# Editing a nanobody against a Thorarchaeota nucleotide-binding protein

The target is a nucleotide-binding protein from a Thorarchaeota archaeon.

Target sequence: MVPQIVILDTNILTVPAQFGIDIFEETERELETNIDFVILESVMRELERKFKNSSPAEKQKFRIALDLTNRCRIEKKMDSNNKSSVDEQILEFAKLSHGVIATNDKKLIEQAVSQGLPVLFLRGKKRLQLRGIIN

Starting nanobody, numbered sequentially: QVKLEESGGGLVQAGGSLRLSCAASGRSFSLYVMGWFRQTPGKERELVAAISGFAVEIHYADSVKGRFTISRDNAKSTVYLQMNSLKPEDTAVYYCAAEDVVTDTYYWGPGTQVTVSS

Predicted structure:
């Protein structure tokens, strides 16, 4: 069985610190299949920048998000060009890999939906919910 | 806990080059800010170069800019210092250092001697 790819953005990685939600457990519950959790290298760099630039009050949430990346596979292929935005890279990788995008960023959700890509997002500060069709 | 082991030090003539390597053991290498420090007898350790986990930030001491290059290979858990156009004043013990940004913990290697003769 090939696991379902789920692509995490920076925004969803901060959800556990903000809302006390286990995003890995919630993804497994919502999708009911084996998951390959993937983070693009560009997302790792964005998270590193946000951690560096964060206020003392915010540093802990980014520190927790960085620690969570240890549970994910870091994908390097999309980063070779480095001219597209992080969001554009996520959308393109989702198309190529038949992946589900996991994000709490309203703009990225809207872009994924407009392109017919499945997206997993935070609902009611308690649950992750799938929107769209996986295939 | 991470353990650091430097290699590549030695004796070289002025104008020459050396490449230092630092192998890290332990988990989560990509979350460490890696650095090279150097120390001469009777002086404090000084920062030579540092590189963040995914190379978002790279820093060099003014005395080595343009001559030294820090790099890392996260797949091999290794950081490198390419030292070109070496000068006698670069003679020092070079230490690899790691900062775990998750725990704010710092780790040091045992050091490797670099000696630049005129």

Nothing here comes from an experiment: every structure and every effect on binding is a model's prediction.

## Val101 to Arg

With the starting nanobody as our template, what does changing its Val101 to Arg do?

Prediction: The edit is predicted to be harmful. In CDR3, Val101 rests against target Phe51 and hydrogen-bonds through its backbone to target Arg63. The variant has no reliable pose, perhaps because the arginines repel each other. The template stays.

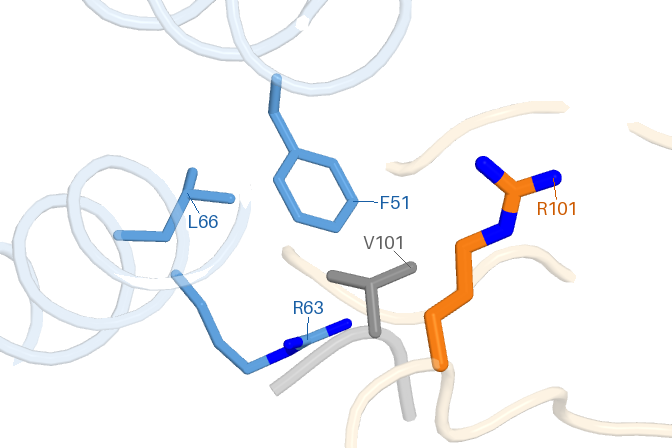
Val101 to Arg, overlaid on the template's pose, with the old side chain gray, the new orange, and target Phe51, Arg63 and Leu66 blue. Here and below, any dashes link polar atoms that lie close in one sampled model; some don't hold up in repeat predictions, and the text doesn't count them.

## Val56 to Ile, Val101 to Ile

What if binder Val56 and Val101 both become Ile?

Prediction: Predicted affinity is lower, so both valines remain. Val56, in CDR2, lies against target Arg45 and Glu48, and Val101 against target Phe51. Added bulk may crowd either site, but the variant's placement is uncertain.

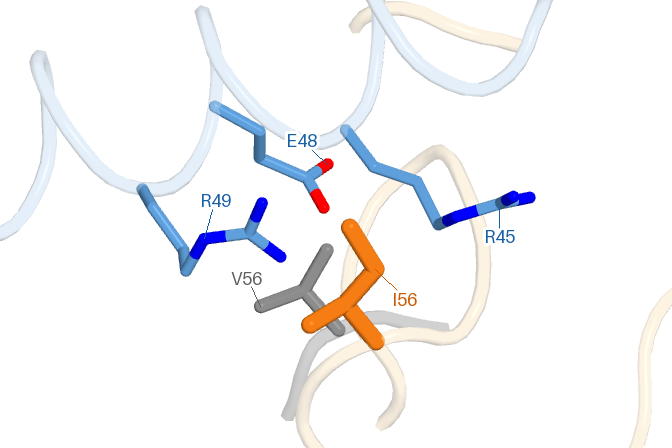
Val56 to Ile, overlaid on the template's pose, with target Arg45, Glu48 and Arg49.

## Val102 to Gly

How does the binder respond to Val102 to Gly?

Prediction: This edit is predicted to be damaging and is dropped. Val102 contacts target Arg63 and Asp67, its backbone hydrogen-bonding to the arginine. No clear pose emerges with glycine, which may sacrifice packing and loosen CDR3.

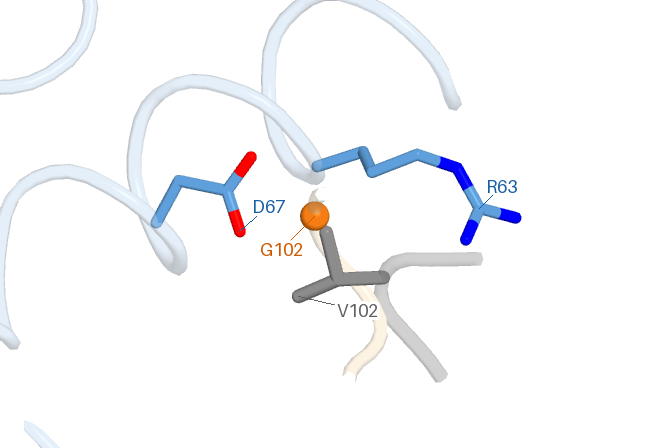
Val102 to Gly, with target Arg63 and Asp67.

## Ala55 to Gly

What about Ala55 to Gly in CDR2?

Prediction: The variant has lower predicted affinity, so alanine stays. Ala55 only grazes target Glu48, yet the variant cannot be placed reliably. The contacts do not explain this.

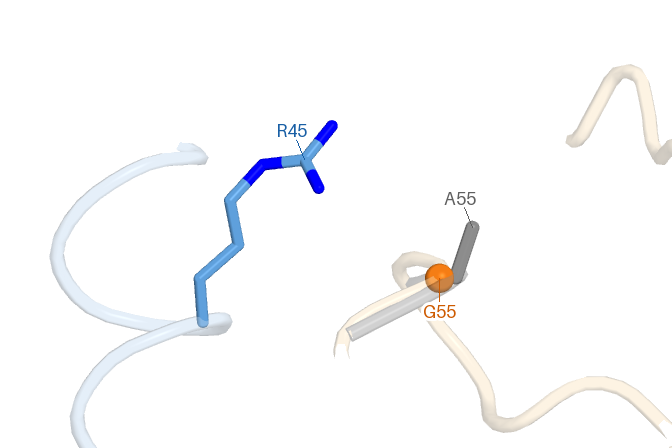
Ala55 to Gly, with target Arg45.

## Leu31 to Ile, Gly53 to Ile

What happens when binder Leu31 and Gly53 both become Ile?

Prediction: The pair is predicted to be harmful and is discarded. Leu31, in CDR1, meets target Leu66, while the backbone of Gly53 hydrogen-bonds to target Glu48. The new pose is unresolved; branching near the backbone might disturb either contact.

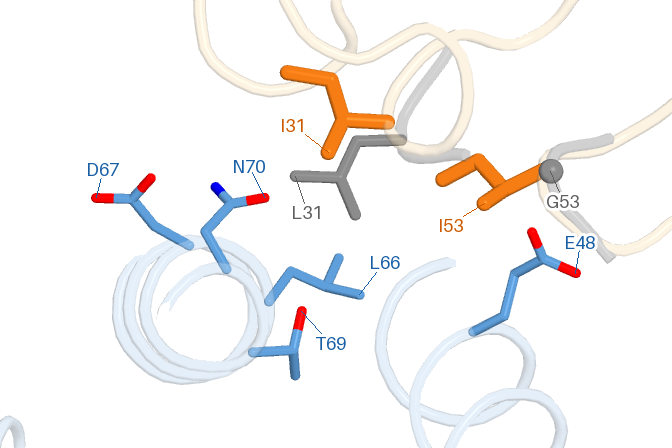
Leu31 to Ile and Gly53 to Ile, overlaid on the template's pose, with target Glu48 and Leu66.

## Leu31 to Arg, Val102 to Pro

How does the binder fare with Leu31 to Arg and Val102 to Pro?

Prediction: Predicted affinity falls, and the template stands. No dependable pose emerges. Arginine could bring charge against hydrophobic target Leu66, while proline could distort the backbone that bonds to target Arg63.

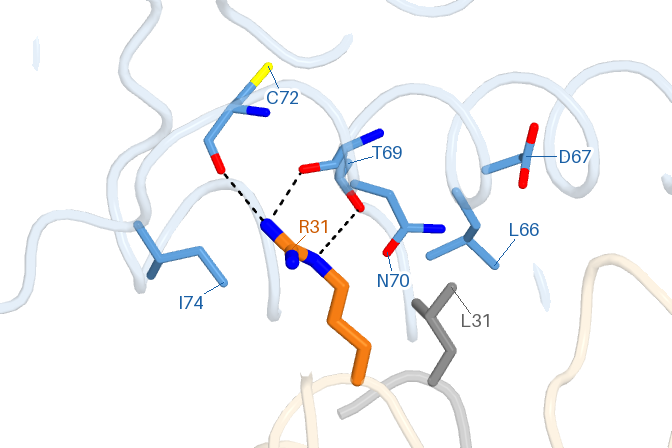
Leu31 to Arg, with target Leu66, Asp67 and Asn70.

## Phe54 to Trp, Val56 to Lys

What follows from Phe54 to Trp with Val56 to Lys in CDR2?

Prediction: Together they are predicted to be damaging, and neither is kept. Phe54 nestles among target Glu41, Met44, Arg45 and Ile74. Tryptophan may be too large there, or lysine may repel target Arg45, though the variant's pose is uncertain.

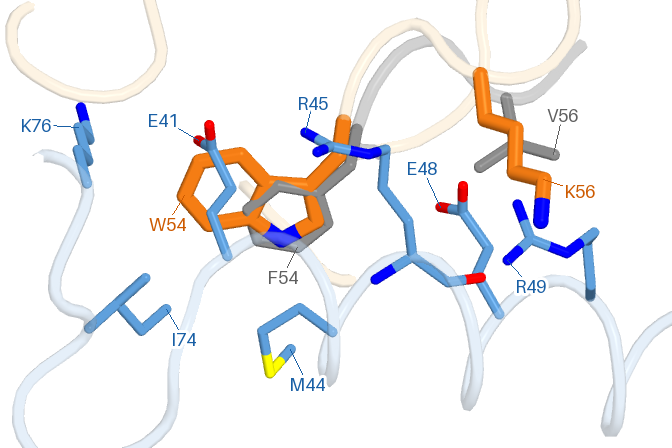
Phe54 to Trp and Val56 to Lys, overlaid on the template's pose, with target Met44, Arg45 and Glu48.

## Leu31 to Ala

What does binder Leu31 to Ala do alone?

Prediction: It lowers predicted affinity, so leucine remains. The variant lacks a convincing pose. Alanine is probably too short to reach target Leu66, suggesting that this hydrophobic contact matters.

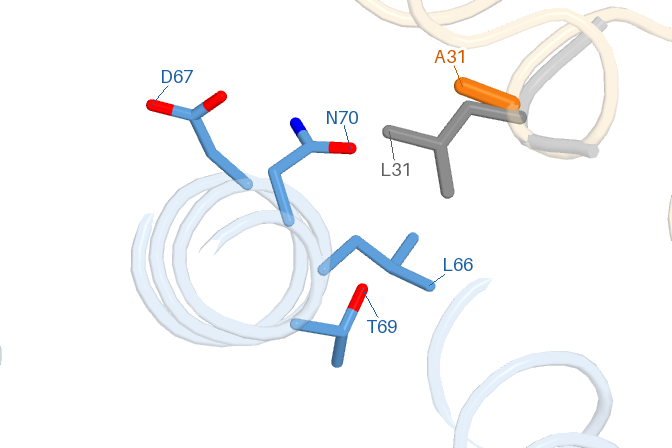
Leu31 to Ala, overlaid on the template's pose, with target Leu66, Asp67 and Asn70.

## Leu31 to Asn, Phe54 to Ile

And if the binder carries Leu31 to Asn and Phe54 to Ile?

Prediction: This variant is predicted to be harmful and is set aside. Its placement is unclear. Polar asparagine may suit target Leu66 poorly, and isoleucine may not replace the ring's packing around target Met44.

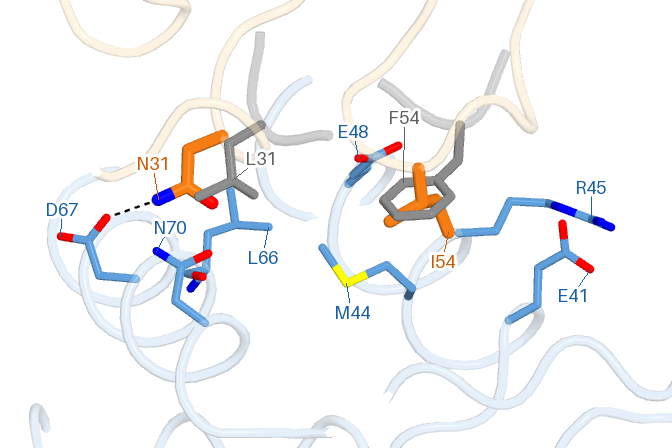
Leu31 to Asn and Phe54 to Ile, with target Met44, Arg45 and Leu66.

## Glu57 to Tyr

Which way does Glu57 to Tyr, in CDR2, move the design?

Prediction: Predicted affinity is much higher, and this variant becomes the template. Glu57 both leans on target Lys52 and forms a salt bridge with it. Tyrosine keeps the packing and gives up the bridge. Its ring may cover the lysine's hydrocarbon stem better, and exposed salt bridges often contribute little because water competes for both charges.

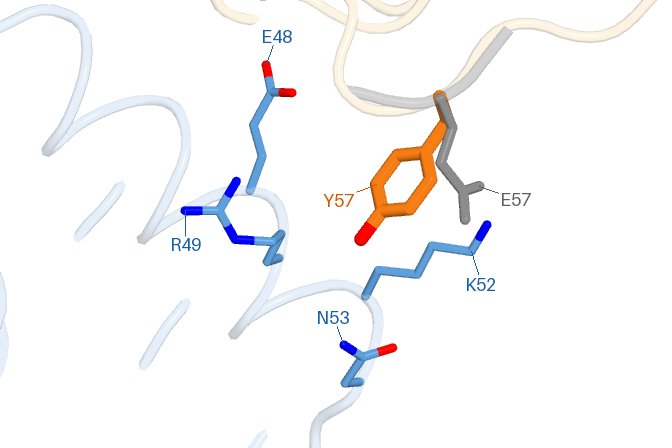
Glu57 to Tyr, with target Arg49, Lys52 and Asn53.

## Ser30 to Asn, Phe54 to Tyr

What do Ser30 to Asn and Phe54 to Tyr do to this template?

Prediction: The pair is predicted to be advantageous, and both join the template. Binder residue 30 stays peripheral, brushing target Met44 instead of Glu48 and Ile74. Tyr54 loses target Ile74 but retains packing on Glu41, Met44, Arg45 and Glu48, plus the backbone hydrogen bond to Glu48. A hydroxyl may suit this partly polar patch, but neither edit can be credited alone.

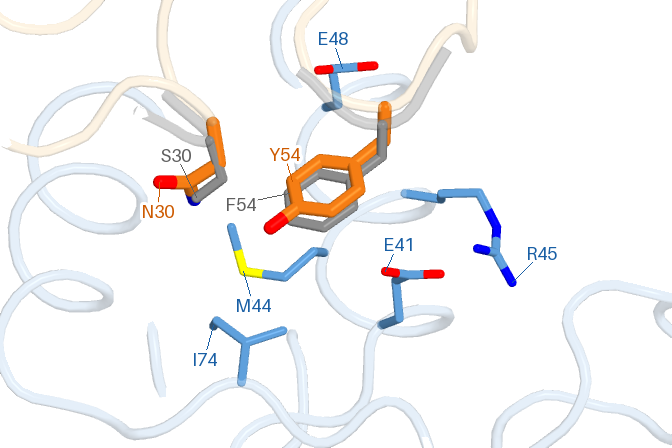
Ser30 to Asn and Phe54 to Tyr, with target Glu41, Met44, Arg45 and Glu48.

## Val56 to Gln, Val102 to Lys

How do binder Val56 to Gln and Val102 to Lys compare?

Prediction: They are predicted to be severely damaging, so the valines stay. Val56 now packs against target Arg45, Glu48 and Arg49, and Val102 against target Leu66 and Asp67. The variant has no trustworthy pose; longer, polar side chains may fit less snugly.

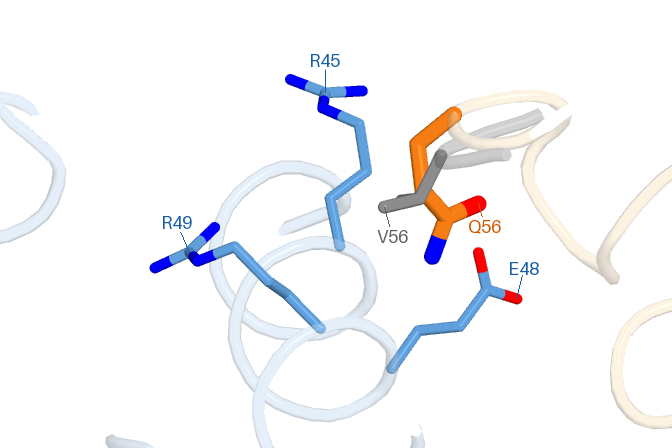
Val56 to Gln, overlaid on the template's pose, with target Arg45, Glu48 and Arg49.

## Leu31 to Tyr, Ser52 to Asp

What comes of binder Leu31 to Tyr with Ser52 to Asp?

Prediction: Predicted affinity is far lower, and the template is unchanged. Ser52 hydrogen-bonds to target Glu48, which aspartate would probably repel. The modelled binder relocates: Asp52 finds no stable partner, while Tyr31 meets target Lys106, Ile109 and Glu110 instead of Leu66, with a backbone hydrogen bond to Arg131. New contacts need not mean a better design.

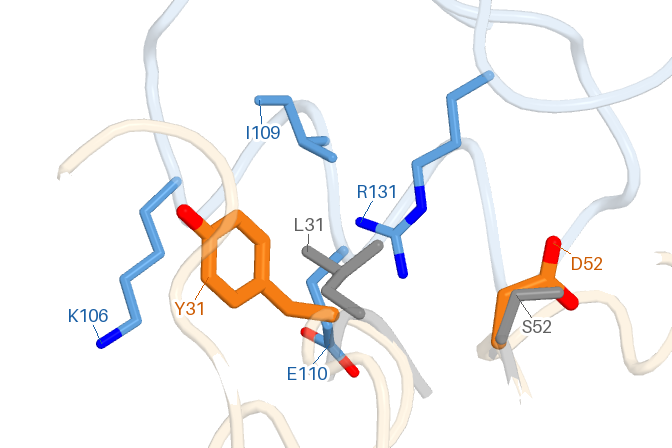
Leu31 to Tyr and Ser52 to Asp, with the template overlaid on the new pose beside target Lys106, Ile109, Glu110 and Arg131.

## Ser28 to Ala, Gly53 to Ser

What would you expect from binder Ser28 to Ala and Gly53 to Ser?

Prediction: The combination is predicted to be very harmful and is dropped. Alanine lacks a hydroxyl for Ser28's hydrogen bond to target Asn70, and any side chain at binder position 53 may crowd target Glu48. With no settled pose, either could be responsible.

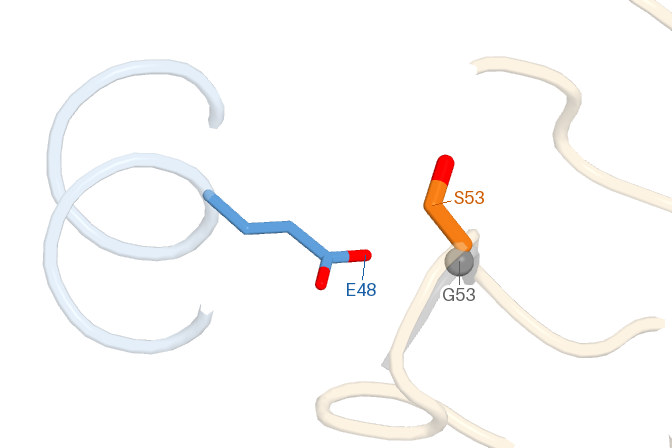
Gly53 to Ser, with target Glu48.

## Asp100 to Tyr, Tyr106 to Lys

What is the effect of Asp100 to Tyr and Tyr106 to Lys in CDR3?

Prediction: These edits are predicted to be helpful, and both are kept. Neither original residue contacts the target consistently. Tyr100 now hydrogen-bonds to target Asn70, Lys106 stays unengaged, and binder Val101 shifts from target Phe51 to Leu66. The new bond is a plausible cause, though no variant isolates it.

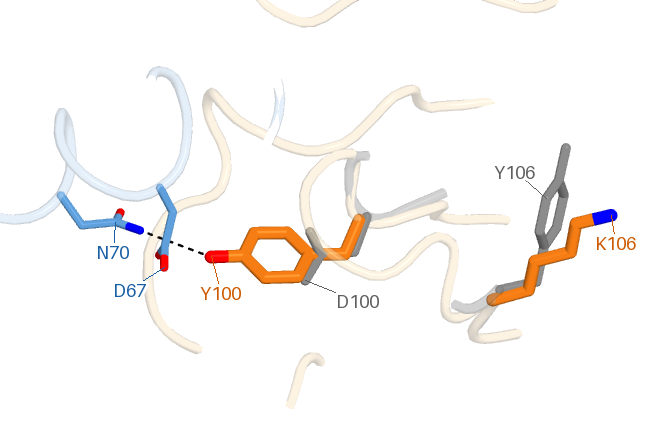
Asp100 to Tyr and Tyr106 to Lys, with target Asp67 and Asn70.

## What this target wants

The best design combines Ser30 to Asn, Phe54 to Tyr, Glu57 to Tyr, Asp100 to Tyr and Tyr106 to Lys. Its interface is confidently modelled, and its predicted affinity is far higher than the starting nanobody's.

Final sequence: QVKLEESGGGLVQAGGSLRLSCAASGRSFNLYVMGWFRQTPGKERELVAAISGYAVYIHYADSVKGRFTISRDNAKSTVYLQMNSLKPEDTAVYYCAAEYVVTDTKYWGPGTQVTVSS

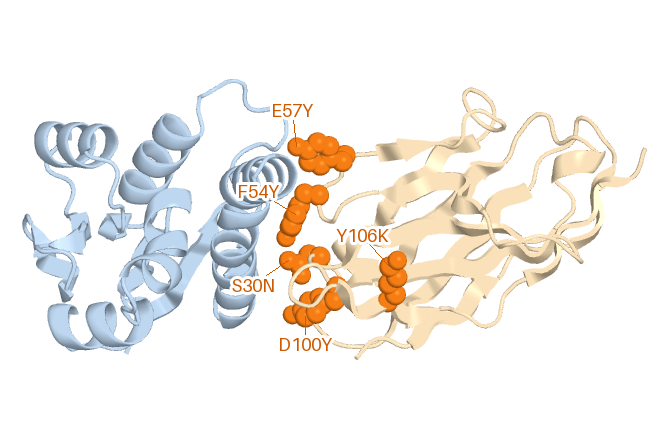
The final complex, target pale blue and binder pale orange, with changed side chains as orange spheres.

The predictions favor binder tyrosines along the target's helices: Tyr57 on Arg49 and Lys52, the clearest single gain; Tyr54 around Met44 and Arg45; and Tyr100, which joins binder Ser28 in bonding to Asn70.

They also favor keeping binder Ser52 and Gly53 for hydrogen bonds to target Glu48, Leu31 against target Leu66, and compact valines at 56, 101 and 102. Binder Asp104, never edited, supplies a salt bridge to target Arg63.

They disfavor trimming binder Leu31, Ala55 or Val102, or putting arginine at 101. On the less certain evidence of paired edits, they also discourage an acid at 52, a side chain at 53, and long polar residues at 56 or 102.